# A nanobody against cytochrome c oxidase assembly factor 6

The target was cytochrome c oxidase assembly factor 6 from Trypanosomatidae.

Target sequence: MQNAKKREVCYETRDAFHKCLDTLPEDAEKECASQKRLFEQSCPKSWVAYFEKQREREVILQLQVEQYKGR

Starting nanobody, numbered sequentially along the chain: QVQLQESGGGLVAAGGSLRLSCAASGNISSLKWVGWYRQAPGKERELVASISPLGFTYYADSVKGRFTISRDNAKNTVYLAMASLKPEDTAVYYCAASRSLGYVRRLYFSPDNFYWGQGTQVTVSS

Backbone model:
Amino acid sequence: MQNAKKREVCYETRDAFHKCLDTLPEDAEKECASQKRLFEQSCPKSWVAYFEKQREREVILQLQVEQYKGR
Amino acid sequence: QVQLQESGGGLVAAGGSLRLSCAASGNISSLKWVGWYRQAPGKERELVASISPLGFTYYADSVKGRFTISRDNAKNTVYLAMASLKPEDTAVYYCAASRSLGYVRRLYFSPDNFYWGQGTQVTVSS
Repeated sequence: MQNAKKREVCYETRDAFHKCLDTLPEDAEKECASQKRLFEQSCPKSWVAYFEKQREREVILQLQVEQYKGR
Repeated sequence: QVQLQESGGGLVAAGGSLRLSCAASGNISSLKWVGWYRQAPGKERELVASISPLGFTYYADSVKGRFTISRDNAKNTVYLAMASLKPEDTAVYYCAASRSLGYVRRLYFSPDNFYWGQGTQVTVSS
């Protein structure tokens, strides 16, 4: 139960941080700082690294898809 | 404000190599997403290669296996190593760096969300 709650908070803070980044703020280090802090505090460090890698992989895959669609 | 300076362009024979550099200066702590675009006369600007903050890379199929993008975060510099150059690679090459870590969910790059360099000419003779 406690671990399931911690996972839920971790996922919610991850999603809030990523949603903040998705607004394309001019200064993400300032504008998304509180969301980033909560995400990093709520998730194990290895999970933070994993989720950021997954986000970047999704961007790369989408770039590949858009290349073929634009053809 | 952030300024991008491309260098390394020039004239090279087909089959040759060039290495482009994109150095960032100004009030910037680190480069985020960086891409190399190119525009040939009469053609639309196209994304050639991109590198993420964590170092994941994308290449257009037309350059895959011949071009390599890399970054040196300590120098705030991104490179494009170009090998086996063809006349079709002749273009002005532009460096673009994202203003933030953010990225639209559709992965569309808007020009307004990037800092742009002024471009460097690459000419490949047959």

All structures and binding effects were computed rather than measured.

## 1. P53Y+Y58R

Following P53Y+Y58R, predicted binding was impaired, and the starting design was retained. Binder Pro53 had rested on target Glu56, while binder Tyr58 had lain against target Ile60, Leu63 and Gln64 and hydrogen-bonded to Gln67. The variant could not be placed reliably. Charged arginine may have suited that largely nonpolar patch poorly, although neither mutation was tested alone.

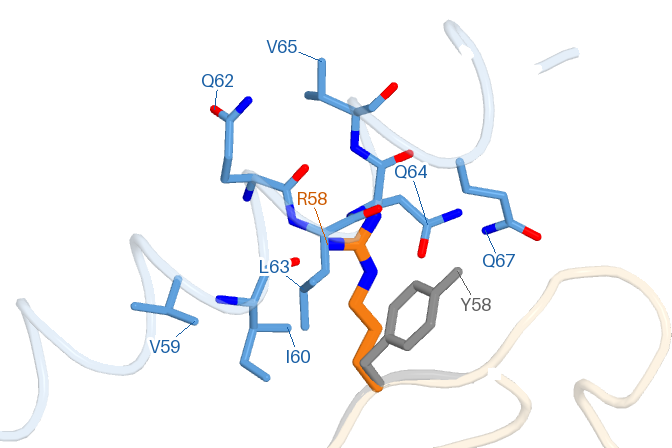
Y58R overlaid on the earlier pose near target Ile60, Leu63, Gln64 and Gln67, with the old side chain gray, the new one orange and target residues blue. Only one of the repeated predictions is pictured each time, with dashes for its possible hydrogen bonds; the text follows the consensus of the predictions, so the two can differ.

## 2. F56S+T57I

The variant F56S+T57I was predicted to come out ahead of the starting design and was carried forward. In the binder's CDR2 loop, Phe56 had covered target Lys53, Glu56, Arg57 and Ile60. Serine kept the Ile60 contact and hydrogen-bonded to Lys53 and Glu56, suggesting that a small polar group suited this charged surface. Binder residue 57 only grazed Ile60 before and after. Elsewhere, binder Arg99 gained a salt bridge to target Glu26.

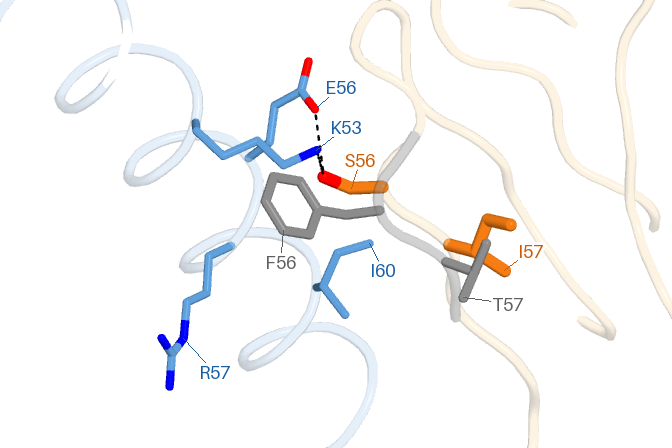
F56S+T57I beside target Lys53, Glu56, Arg57 and Ile60.

## 3. Y58N+Y108L

Y58N+Y108L was flagged for a large predicted loss of affinity and was discarded. Binder Tyr58 had engaged target Leu63, Gln64 and Gln67, whereas binder Tyr108 had no stable partner. No dependable arrangement emerged for the variant, but the earlier contacts made removal of the ring at 58 the likelier cause.

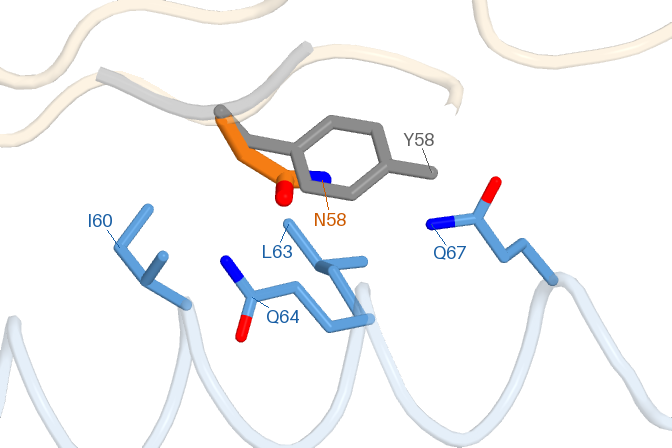
Y58N overlaid on the earlier pose near target Leu63, Gln64 and Gln67.

## 4. Y58L+S100L

After Y58L+S100L, computed affinity fell far below that of the best design so far, and the binding geometry was uncertain. Binder Ser100, in CDR3, had touched target Leu24 and Pro25 and hydrogen-bonded to the Pro25 backbone. Leucine side chains could supply neither that bond nor the one from binder Tyr58 to target Gln67, which may have contributed.

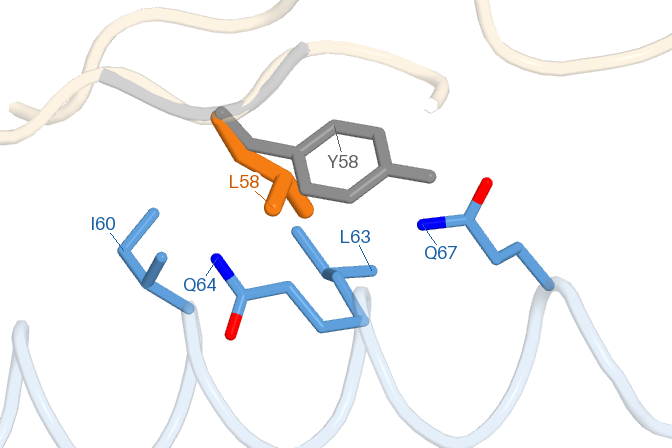
Y58L overlaid on the earlier pose near target Leu63, Gln64 and Gln67.

## 5. S52L+P53S+S100N

Following S52L+P53S+S100N, the modelled complex showed improved binding, and all three mutations were kept. Binder Leu52 gave up serine's hydrogen bond to target Glu56 but extended its packing to Val59 and Ile60, a surface that binder Trp33 vacated. Binder Ser53 now bonded to Glu56 through its hydroxyl and backbone, where proline had offered no donor. The pair plausibly divided the nonpolar and polar work between them.

Binder Asn100 left target Leu24 and Pro25 to hydrogen-bond with the Leu21 backbone, and binder Arg105 gained a salt bridge to target Asp22.

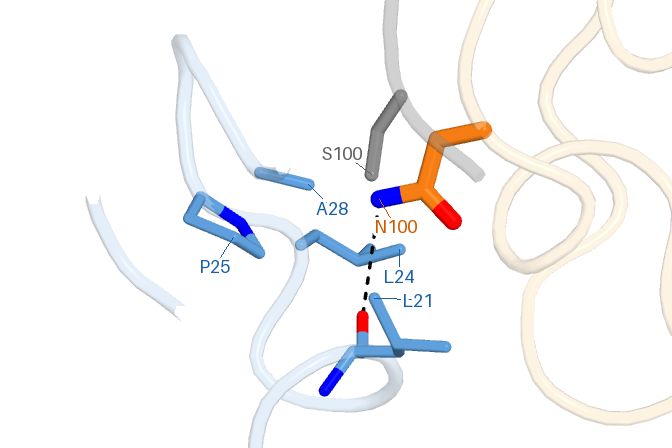
S100N beside target Leu21, Leu24, Pro25 and Ala28.

## 6. N100L+Y108F

If tested, N100L+Y108F was expected to fall behind the best design so far. Binder Leu100 exchanged the hydrogen bond to target Leu21 for contact with Ala28, and binder residue 108 moved from target Leu24 to Leu63. The nanobody shifted, and its Arg105 lost salt bridges to target Asp22 and Glu58. The new contacts apparently did not repay these polar losses.

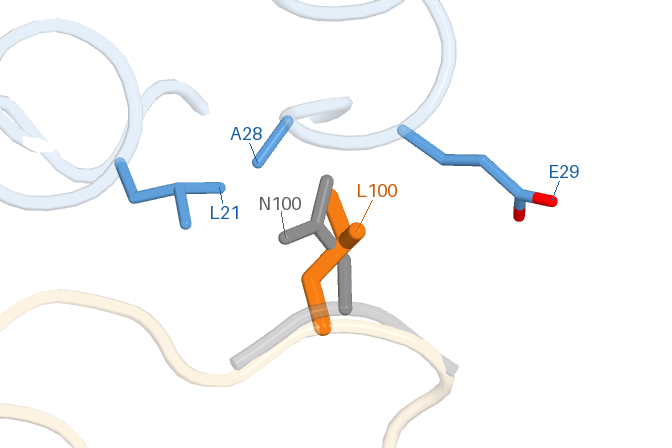
N100L near target Leu21, Ala28 and Glu29, with the old binder overlaid on the new pose.

## 7. Y103A+S110D+N113L

Y103A+S110D+N113L registered a predicted gain in affinity and became the best design so far. Binder Tyr103 had leaned on target Leu24, which the new Ala103 and Leu113 merely brushed, and binder residue 110 remained without a lasting contact. Binder Leu101 gained packing against target Arg55, while binder Tyr58 lost its bond to target Gln67. These contacts did not clearly explain the improvement.

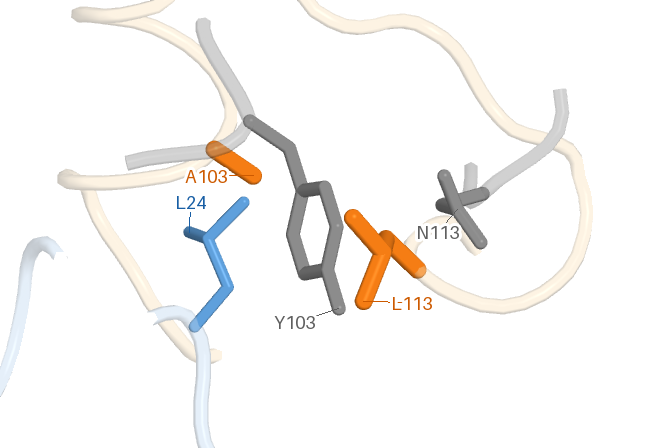
Y103A+N113L beside target Leu24.

## 8. L52I+L54Y

After L52I+L54Y, the binder showed a large loss in computed affinity and could not be positioned with confidence. Its Leu52 had fitted against target Glu56, Val59 and Ile60. Its Leu54 had lain along target Glu52, Lys53 and Glu56, with backbone hydrogen bonds to the latter two. Branching nearer the backbone at 52, or a bulky ring at 54, may have disturbed this close fit.

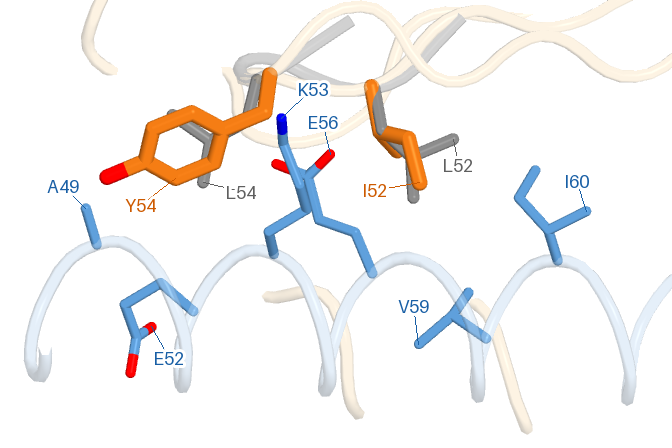
L52I+L54Y beside target Glu52, Lys53, Glu56, Val59 and Ile60.

## 9. N100Q+V104M

Following N100Q+V104M, predicted binding was weaker than in the best design so far. Longer by one methylene, binder Gln100 bonded to the backbone of target Pro25 instead of Leu21. Binder Met104 retained valine's contact with target Leu63 but lost Val59. Either site may have preferred the shorter side chain.

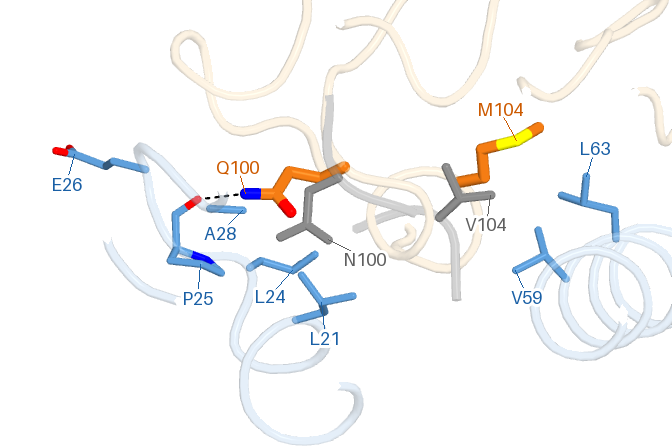
N100Q+V104M beside target Leu21, Leu24, Pro25, Val59 and Leu63.

## 10. S53A+G55L+L101Q

The variant S53A+G55L+L101Q was predicted to finish far behind the best design so far. Binder Ala53 kept the backbone bond to target Glu56 but lacked serine's hydroxyl bond, and binder residue 55 stayed marginal. Binder Leu101 had spanned target Arg55, Glu56 and Val59, whereas glutamine reached only Val59. The missing hydroxyl and the reduced packing were both plausible causes.

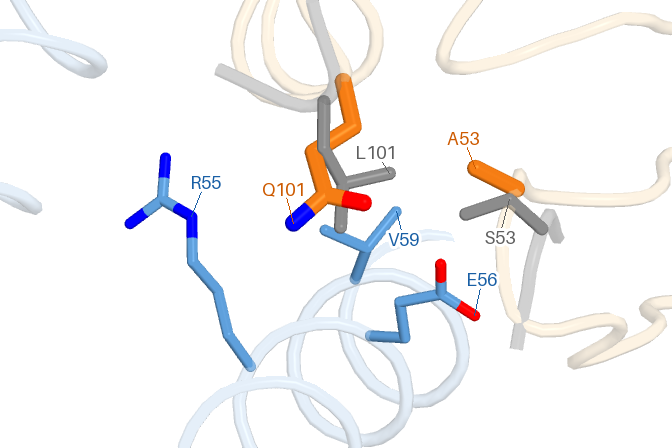
S53A+L101Q beside target Arg55, Glu56 and Val59.

## 11. S56A+R105S

For S56A+R105S, the prediction pointed to a loss of affinity. Binder Ala56 lost the side-chain hydrogen bond to target Glu56. Binder Arg105 had formed salt bridges with target Asp22 and Glu58, whereas Ser105 only skimmed target Gln62. Removing the positive charge near target Arg55 apparently did not compensate.

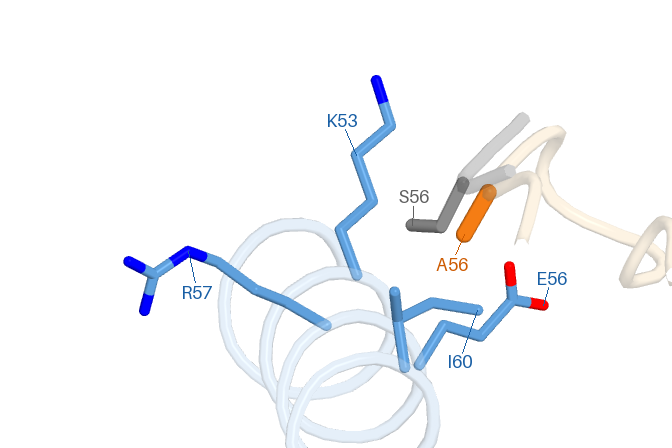
S56A beside target Lys53, Glu56, Arg57 and Ile60.

## 12. Y59F+L101M+V104I

After Y59F+L101M+V104I, modelled affinity dropped relative to the best design so far. Each position kept its target partners: slight contact with Gln67 for 59, Arg55, Glu56 and Val59 for 101, and Val59 and Leu63 for 104. Binder Leu52 lost target Ile60, but binder Tyr58 regained its bond to Gln67, so the contacts left the decline largely unexplained.

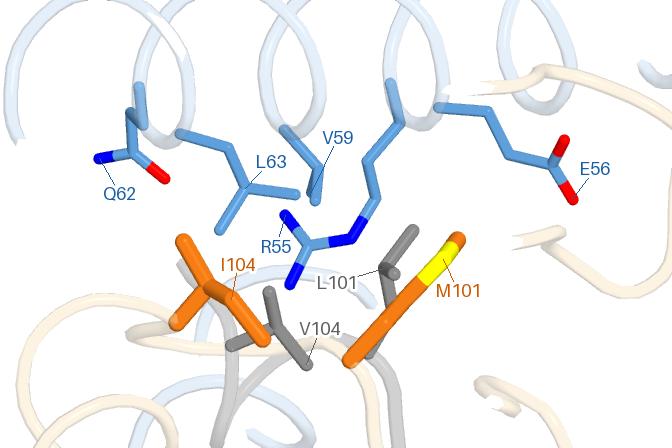
L101M+V104I beside target Arg55, Glu56, Val59 and Leu63.

## 13. Y58F+L101Y

Following Y58F+L101Y, the computed complex showed impaired binding. Binder Phe58 preserved the packing against target Ile60, Leu63 and Gln64. Binder Tyr101 gained a backbone hydrogen bond to target Arg55 but lost Glu56, and the salt bridge from binder Arg105 to target Asp22 disappeared. The larger residue at 101 may have displaced its neighbors, though its effect was not isolated.

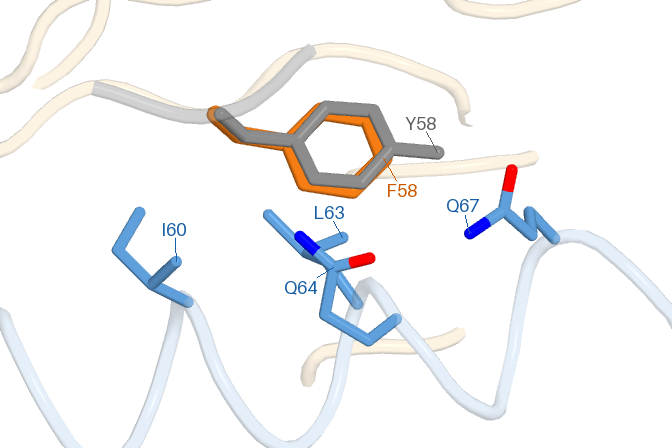
Y58F beside target Ile60, Leu63, Gln64 and Gln67.

## 14. L54N+R106Y

If tested, L54N+R106Y was expected to trail the best design so far by a wide margin. The variant had no well-defined placement. Asparagine offered less nonpolar surface than binder Leu54 for the aliphatic stems of target Glu52, Lys53 and Glu56, and tyrosine may not have reproduced the bond from binder Arg106 to the backbone of target Asp22.

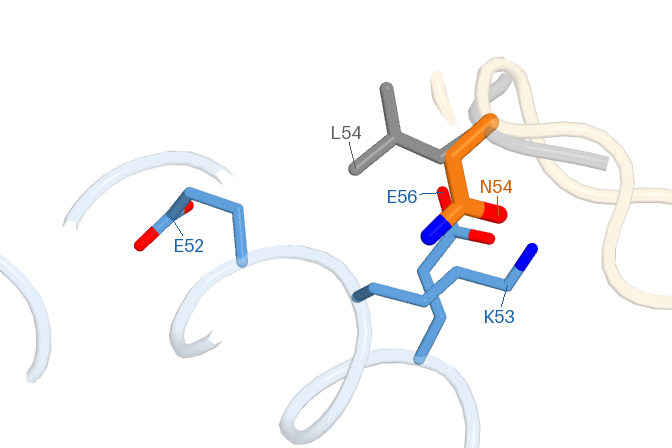
L54N overlaid on the earlier pose near target Glu52, Lys53 and Glu56.

## 15. L107D+Y108N

L107D+Y108N was flagged for a predicted affinity gain and was adopted. Binder Leu107 had rested on target Glu66, whereas Asp107 made no persistent contact. Binder residue 108, now asparagine, left target Leu24 to sit against Leu63 and hydrogen-bond to Glu66. An amide plausibly suited that carboxylate better than leucine had. Binder Val104 also gained a backbone bond to target Gln62, and binder Phe109 met target Arg71.

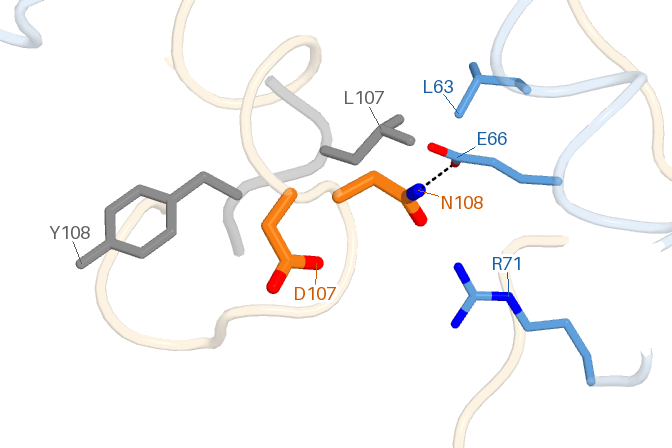
L107D+Y108N near target Leu63, Glu66 and Arg71, with the old binder overlaid on the new pose.

## 16. W33F+L101D+R105E

After W33F+L101D+R105E, predicted affinity was far lower than in the best design so far, and no trustworthy complex was obtained. Binder Trp33 had touched target Leu63. Aspartate put a charge where binder Leu101 had covered target Arg55, Glu56 and Val59, and binder Glu105 reversed the charge facing target Asp22 and Glu58. Repulsion was a reasonable but unproven explanation.

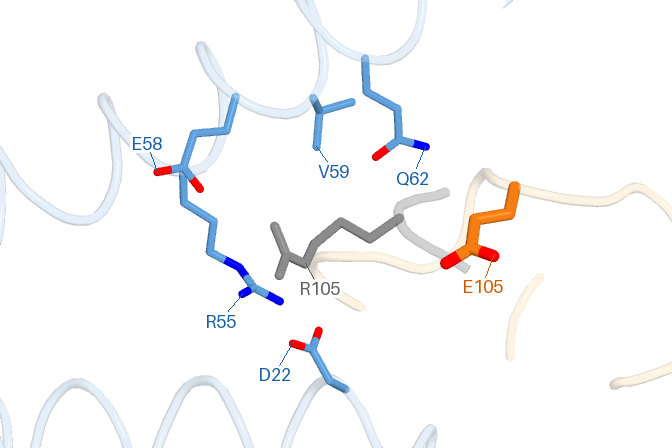
R105E overlaid on the earlier pose near target Asp22, Arg55 and Glu58.

## 17. L54I+Y58F+N100R

Following L54I+Y58F+N100R, modelled binding was severely impaired, and the variant was set aside. Binder Ile54 kept leucine's packing but lost the backbone bond to target Lys53, while binder Phe58 kept tyrosine's partners. Binder Arg100 left target Leu21 for Leu24 and Pro25, and binder Val104 lost target Val59 and Gln62. Small displacements in both loops may have added up.

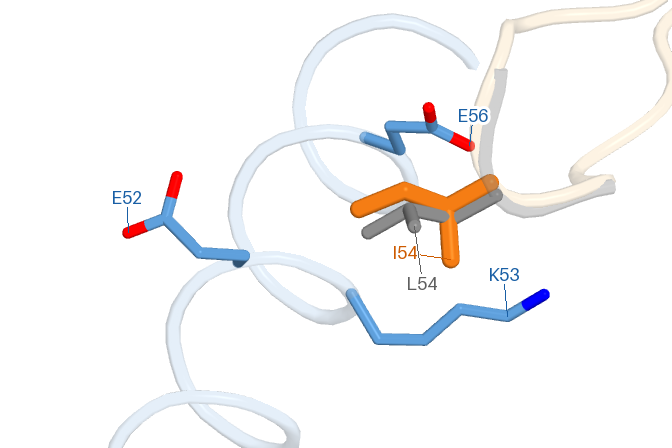
L54I beside target Glu52, Lys53 and Glu56.

## The final design and what the target favors

The best design overall was variant 15, which also carried the mutations of variants 2, 5 and 7. It was predicted to bind far better than the start, with a confidently modelled interface.

Final sequence: QVQLQESGGGLVAAGGSLRLSCAASGNISSLKWVGWYRQAPGKERELVASILSLGSIYYADSVKGRFTISRDNAKNTVYLAMASLKPEDTAVYYCAASRNLGAVRRDNFDPDLFYWGQGTQVTVSS

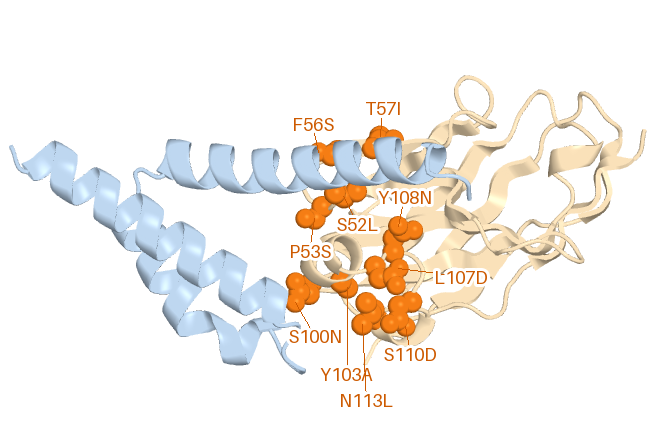
The final complex, with the target pale blue, the binder pale orange and side chains that differ from the start as orange spheres.

The predictions favored a binder that followed the target helix from Glu52 to Tyr68 with a mixture of polar and nonpolar side chains. In CDR2, this meant serines at 53 and 56 to hydrogen-bond with target Glu56, leucines at 52 and 54 to pack around it, and Tyr58 against target Leu63 and Gln64. Framework Asp61 engaged target Gln67 and Tyr68.

In CDR3, they favored aliphatic Leu101 and Val104 over target Val59, short amides at 100 and 108 for the target's Leu21 backbone and Glu66 respectively, and positively charged Arg105 for target Asp22 and Glu58.

They disfavored variants that replaced binder Leu54, Tyr58 or Leu101, even conservatively, removed the hydroxyls at 53 or 56, put leucine or a longer residue at 100, or removed or reversed the charge at 105. Because mutations always came in groups, each positional preference remained an inference.